Side-chain swaps in a minibinder against a DUF433 domain-containing protein

The target is a DUF433 domain-containing protein, represented by this sequence: MSEDLLSRITIEPGKRGGKPCVRGIRITVADVLGWLAAGESPDSILSYHPDLEPDDILACLAYGAREVDHPPVVIAA

The starting design is an 88-residue minibinder: SLEEFRRYLGDDPEFLHPMFKHLREMSRDPEERREVMRRVERLLDEAPSDEEAARIMARLGELYIRLEEEGASAEEIIRAIEEFLRRQ

A model of the two together, with the target as the first chain:
């Protein structure tokens, strides 16, 4: 995955509780992935959110893929 | 649905997504809607804190829900949002 895509993802303390956002705007990676999971197409998402760009959606997917690409953490309760 | 939108009231940014989707489906002037939607997002992005962003979102959500319950057209809702933006 391109490092240029991942550079679109920002983490700012105090913005969205420190969640990963897109280029400093208040849309999080989780928001975008959740809309896709609900069946929204990339074109739909872009039409509803004018500050998003097509590469932002790819950036969210790349970020998510990276974040889940490690062994699961097992928490004993 | 209005019930769905009410569940999103508060500081949850996911409220904007259902509202913008609904407004796009109601109107055939996409460029005017895109500009209003852009201005709402920028207002929230420029908020000095998550708490202030949440207050803005709550006021906008209450305006939207009230207008939906009154049967306002997409054009009426867009104009009300524009007035809300001017007062900020």
């Amino acid at each position: 995955m391109s490092e240029d895509l991942l550079s679109r993802i920002t983490i700012e303390p105090g913005k969205r509780g420190g969640k990963p956002c897109v280029r400093g705007i208040r849309i999080t990676v989780a928001d975008v992935l959740g809309w896709l999971a609900a069946g929204e197409s990339p074109d739909s998402i872009l039409s509803y959110h004018p500050d998003l760009e097509p590469d932002d959606i790819l950036a969210c997917l790349a970020y998510g893929a990276r974040e889940v690409d490690h062994p699961p953490v097992v928490i004993a309760a | 649905s209005l019930e769905e939108f009410r569940r999103y009231l508060g500081d949850d940014p996911e409220f904007l997504h259902p509202m913008f989707k609904h407004l796009r489906e109601m109107s055939r002037d996409p460029e005017e809607r895109r500009e209003v939607m852009r201005r709402v997002e920028r207002l929230l992005d420029e908020a000095p804190s998550d708490e202030e962003a949440a207050r803005i979102m709550a006021r906008l959500g209450e305006l939207y829900i009230r207008l939906e319950e009154e049967g306002a057209s997409a054009e009426e809702i867009i104009r009300a949002i524009e007035e809300f933006l001017r007062r900020q």

Every structure and outcome below is a computed prediction, with no laboratory measurement behind it.

(1) The first design makes two swaps in the binder, Asp45→Trp in helix 3 and Ala47→Glu in the following loop. The starting design has no reliable placement on the target, so neither original residue has assignable contacts. With these swaps, the modelled complex seems more loosely bound, and the start remains the current lead. The new placement is also uncertain and offers no explanation.

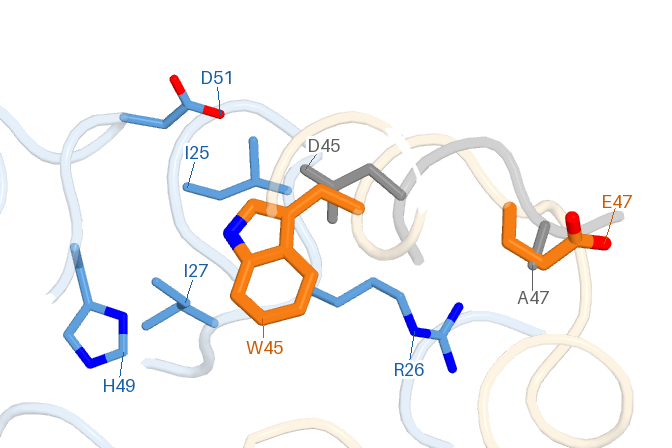
Asp45→Trp and Ala47→Glu near target Ile25, Arg26 and Asp51, with old side chains in gray, new ones in orange and target residues in blue. In every panel, a dashed line is a polar contact in that particular model; the text goes by what most predictions agree on, which may be fewer bonds.

(2) His17→Tyr in helix 2 and Ala53→Trp in helix 4 enlarge two binder residues whose partners are undefined. Applied together, they yield a looser predicted binder and are dropped. Neither aromatic ring can be located against the target with confidence.

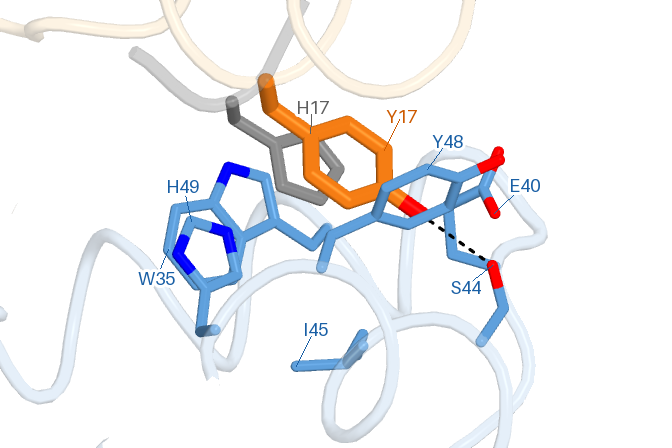
His17→Tyr among target Trp35, Glu40, Tyr48 and His49.

(3) Arg34→Phe in helix 3 and Asp50→Tyr in helix 4 turn two charged binder residues, again without known partners, into aromatic ones. The pair seems to hurt predicted binding and is set aside. The added hydrophobic surface does not settle the binder on any site.

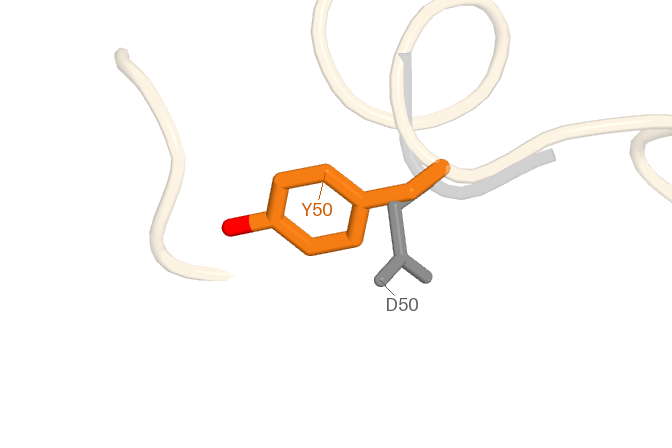
Asp50→Tyr, with the old binder overlaid on the new pose and no target residue near enough to draw.

(4) The same two binder positions, their contacts still undefined, receive Arg34→Met and Asp50→Pro. This variant is expected to leave the binder less able to bind the target, and it is not kept. Its docking is too doubtful to show which swap is responsible.

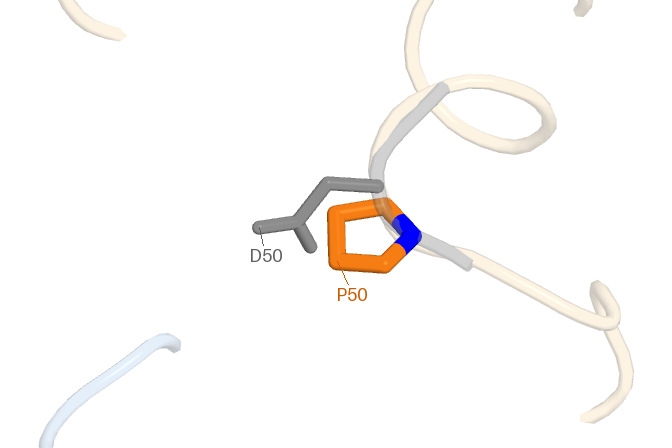
Asp50→Pro, with the old binder superposed on the new pose and no target residue within drawing range.

(5) Phe20→Lys puts a charge into binder helix 2, and Asp50→Glu lengthens an acid in helix 4. Neither old residue has an established partner. Swapped into the current lead, the changes impair predicted binding, so the starting sequence stays. No dependable interface emerges to account for the loss.

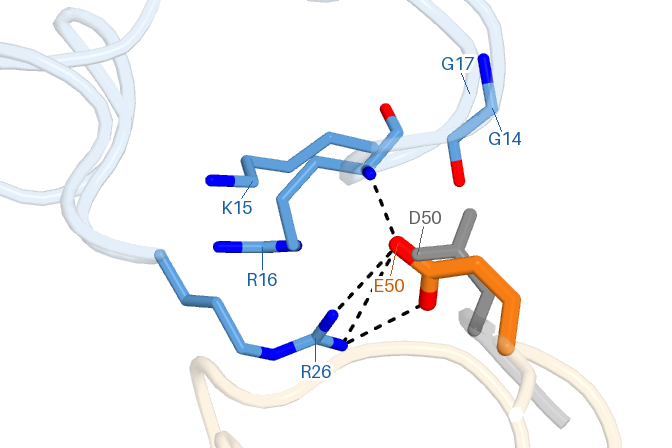
Asp50→Glu beside target Lys15, Arg16, Gly17 and Arg26.

(6) Glu41→Gln replaces an acid in binder helix 3, with no assignable contacts, by an amide of similar size. With this swap, the modelled complex seems more tightly bound, and the design becomes the current lead. The binder now takes a defined position, with its Gln41 resting against target Ile25 and Ile27. A neutral amide is probably cheaper to bury beside these hydrophobic side chains than a carboxylate, which holds water strongly.

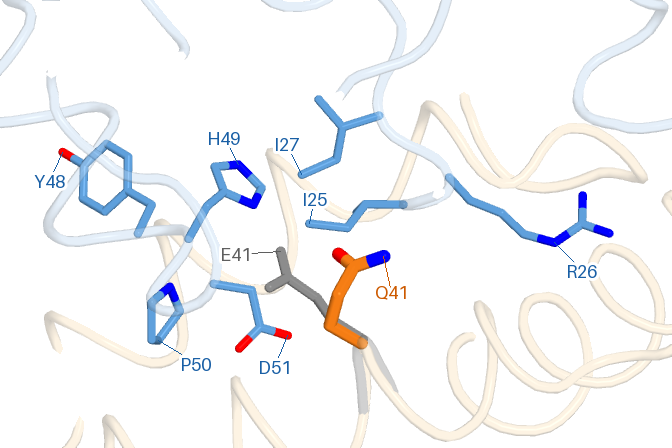
Glu41→Gln near target Ile25, Ile27, Pro50 and Asp51.

(7) His17→Gln alters a residue of binder helix 2 that lies against target Trp35, Tyr48 and His49 and hydrogen-bonds to the last of these. The swap yields a looser predicted binder and is discarded. The placement becomes uncertain again. Glutamine can also form hydrogen bonds, so the loss suggests that the shape of the histidine ring matters along with its polarity.

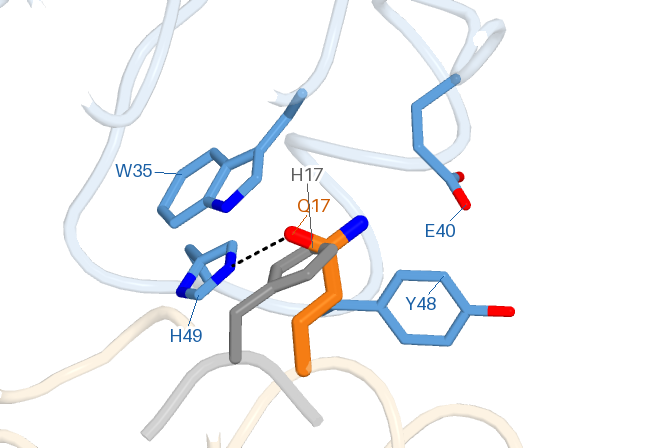
His17→Gln with target Trp35, Glu40, Tyr48 and His49.

(8) Glu14→Gln and Phe20→Gly both fall in helix 2. Binder Glu14 forms a salt bridge with target Arg16 but sits near the like charge of target Asp31, while binder Phe20 leans on target Tyr48. The pair seems to help predicted binding and is carried forward. Gln14 hydrogen-bonds to target Asp31, and Gly20 only grazes Tyr48. Elsewhere, binder His17 gains contact with target Glu40, and binder Arg33 bonds to the backbone of target Ser47. Turning a repulsion into a hydrogen bond may outweigh the lost salt bridge, although removing the phenyl ring could also let the helix seat differently.

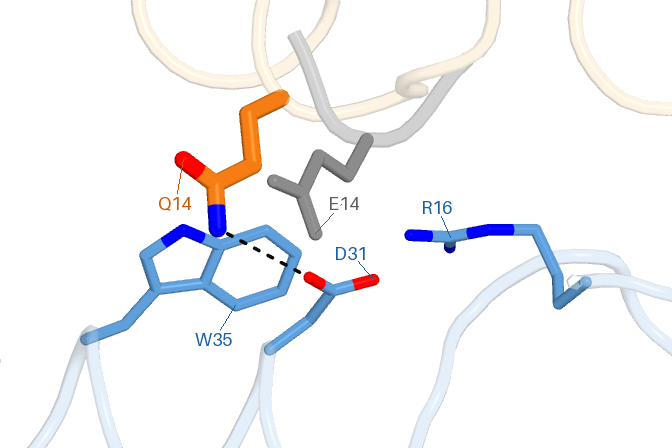
Glu14→Gln beside target Arg16, Asp31 and Trp35.

(9) This design combines Gln14→Gly with Asp45→Glu. Binder Gln14 bonds to target Asp31, while binder Asp45 touches the target's Ile25, bonds to its Arg26 backbone and lies near its Asp51, another acid. The variant is predicted to be far less able to bind, and the current lead stands. No clear docking survives. Glycine cannot make the side-chain bond and may weaken the helix, and the longer acid may overshoot its partner, but the two effects cannot be separated.

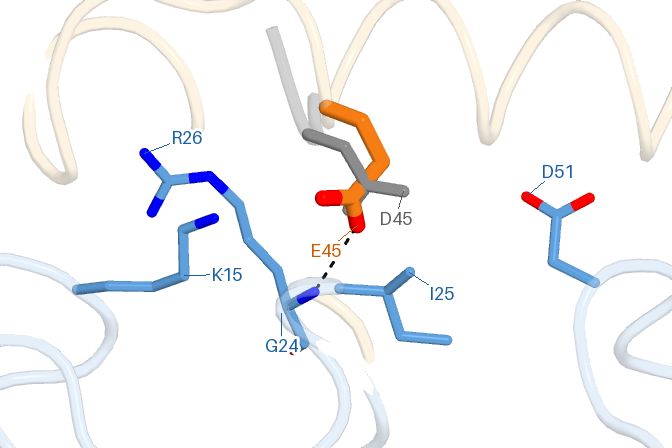
Asp45→Glu near target Ile25, Arg26 and Asp51.

(10) Lys21→Tyr and Arg42→Tyr replace basic residues in helices 2 and 3. Binder Lys21 pairs with target Glu40 and touches target Tyr48, and binder Arg42 pairs with target Asp51. Introduced into the current lead, the swaps severely impair computed binding and are dropped. Tyr21 still meets Tyr48, but Tyr42 finds no lasting partner and both salt bridges disappear. This acidic part of the target probably suits positive charge better than extra aromatic surface.

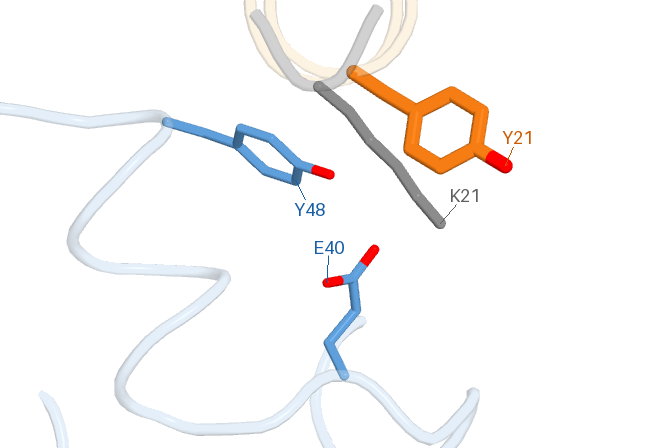
Lys21→Tyr with target Glu40 and Tyr48.

(11) His17→Asp changes the binder residue now nestled among target Trp35, Glu40, Tyr48 and His49, still hydrogen-bonded to His49. With aspartate there, the modelled complex seems much more loosely bound, so histidine stays. The binder loses its defined position. A short carboxylate presumably fills this aromatic pocket poorly and may be repelled by target Glu40.

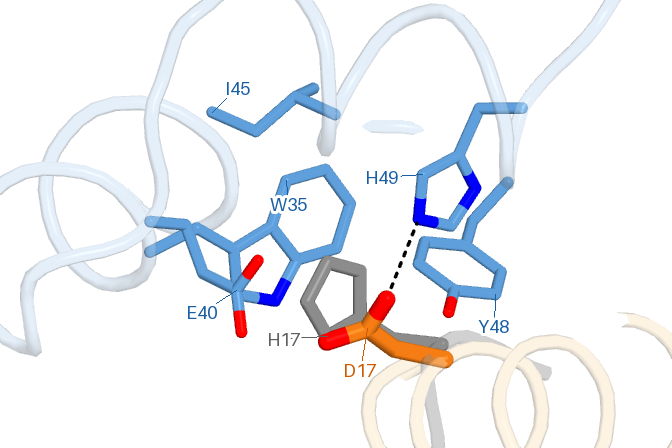
His17→Asp among target Trp35, Glu40, Ile45, Tyr48 and His49.

(12) Asp11→Glu lengthens a binder loop residue that makes no consistent contact with the target. It yields a binder predicted to be about equivalent to the current lead, which is retained. Glu11 finds no regular partner either, and keeping the same charge at an unengaged position plausibly changes little.

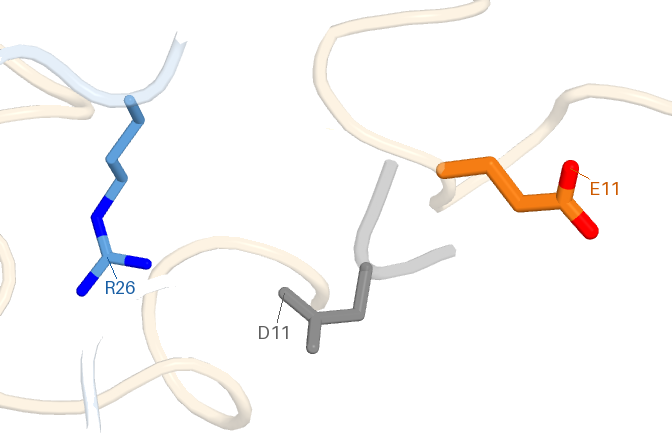
Asp11→Glu with target Arg26.

(13) Arg24→Lys and Met26→Arg are made together in helix 2. Binder Arg24 rests on target Tyr48, whereas binder Met26 has no persistent target contact. The pair seems to help predicted binding greatly, and this design becomes the current lead. Lys24 keeps the Tyr48 contact and also touches and hydrogen-bonds to target Ser47, while binder Asp11 gains a salt bridge with target Arg16. The slimmer lysine may fit this edge of the site better. The binder's new Arg26 does not engage the target, but an indirect contribution cannot be excluded.

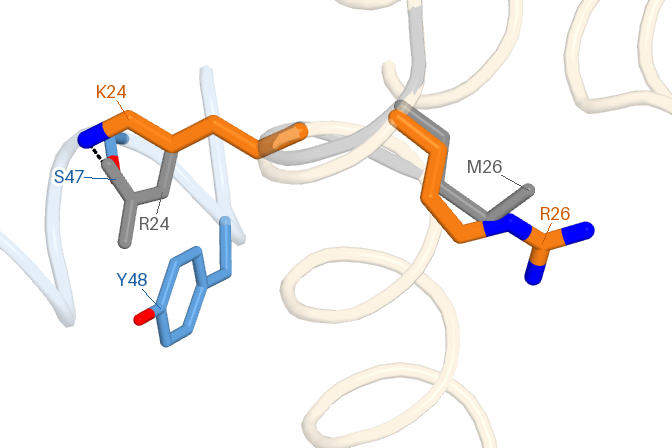
Arg24→Lys and Met26→Arg, shown with target Ser47 and Tyr48.

(14) His17→Phe and Lys21→Leu make helix 2 more hydrophobic. Binder His17 contacts target Trp35, Glu40, Ile45, Tyr48 and His49, with its hydrogen bond to His49 intact, and binder Lys21 lies along Tyr48. The variant is expected to be far less able to bind and is rejected. Its position on the target is unresolved. Phenylalanine offers a ring without the hydrogen bond, which fits the idea that this pocket needs both, though the leucine may share the blame.

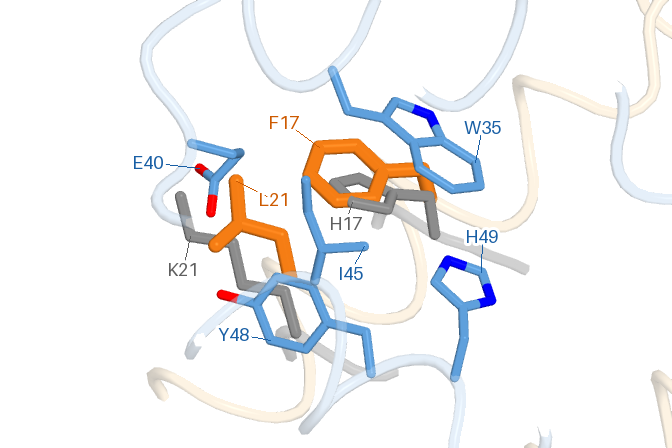
His17→Phe and Lys21→Leu near target Trp35, Glu40, Tyr48 and His49.

(15) Met37→Arg and Asp45→Gly both lie in helix 3. Binder Met37 sits against target Pro50, and binder Asp45 still meets the target's Ile25 and Arg26 backbone, close to its Asp51. Swapped into the current lead, they sharply impair predicted binding and are not kept. Arg37 retains the Pro50 contact and bonds to the target's His49 and Tyr48 backbone, but Gly45 hardly reaches target Arg26. Binder Arg33 also loses its bond to target Ser47, and binder Gln41 its contact with target Ile25. The new bonds apparently cannot offset these losses, and glycine may also loosen the helix.

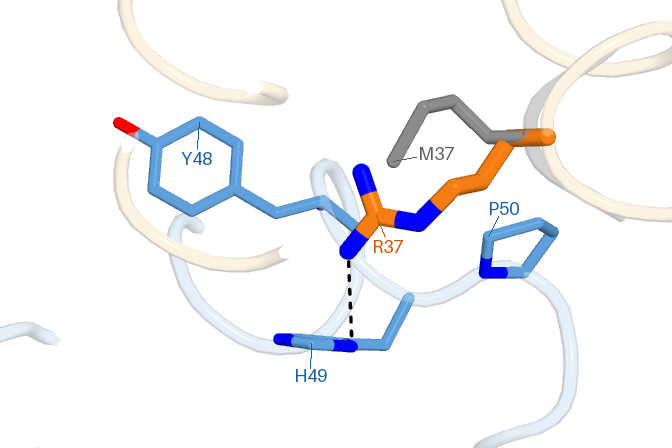
Met37→Arg beside target Tyr48, His49 and Pro50.

(16) Leu44→Val shortens a residue of binder helix 3 that only brushes target Arg26. With valine, the modelled complex seems more loosely bound, and leucine is retained. Val44 now presses against target Arg26, and both it and binder Ser49 make backbone hydrogen bonds to that residue. However, binder Asp11 and Asp12 lose their salt bridges to target Arg16 and Arg26, respectively, and binder Pro13 leaves target Asp31. The local gain seems to come at a greater cost around the start of helix 2.

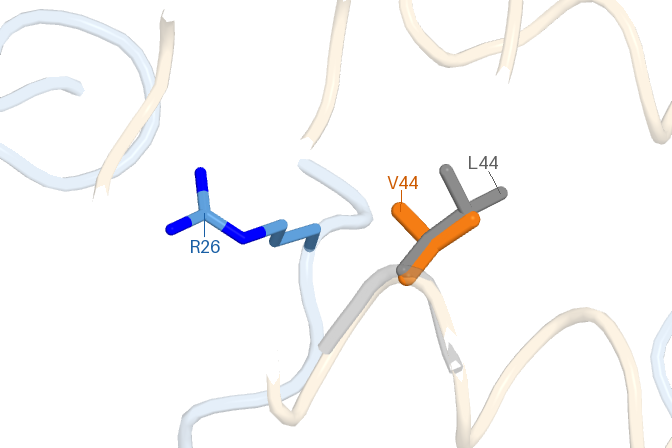
Leu44→Val beside target Arg26.

The best design overall is design 13, which carries Glu14→Gln, Phe20→Gly, Arg24→Lys, Met26→Arg and Glu41→Gln. Its interface is confidently modelled, and its predicted binding is far better than that of the start.

Its sequence is: SLEEFRRYLGDDPQFLHPMGKHLKERSRDPEERREVMRRVQRLLDEAPSDEEAARIMARLGELYIRLEEEGASAEEIIRAIEEFLRRQ

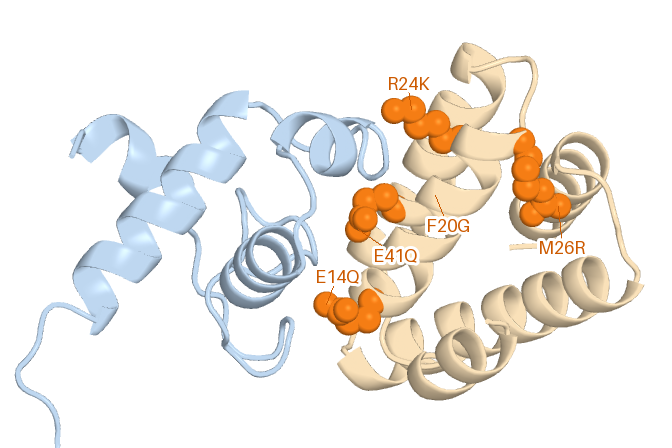
The whole final complex, with the target in pale blue, the binder in pale orange and the side chains that differ from the start as orange spheres.

The predictions favor a binder that meets this target mainly through helices 2 and 3. On helix 2, they favor histidine at position 17, a ring that can hydrogen-bond within the pocket formed by target Trp35, Tyr48 and His49. Glutamine and aspartate each fare worse there alone, as do tyrosine and phenylalanine in paired swaps. The preferred design also has neutral Gln14 facing target Asp31, a small Gly20, and lysines 21 and 24 against target Tyr48, although none of these is tested in isolation.

On helix 3, the clearest preference is for a neutral amide over an acid at position 41, beside target Ile25 and Ile27. Binder Arg34, Met37 and Arg38 cover target Pro50, and binder Asp45 holds the backbone of target Arg26. Complementary charges complete the modelled interface: binder Arg38 and Arg42 pair with target Asp51, while binder Asp11, Asp12 and Asp50 engage the target's basic loops at Arg16 and Arg26. The predictions argue against replacing binder His17 and, less certainly, against changing binder Asp45 or Asp50 or trading salt bridges for aromatic rings. They also disfavor swaps that gain local hydrogen bonds while giving up contacts elsewhere.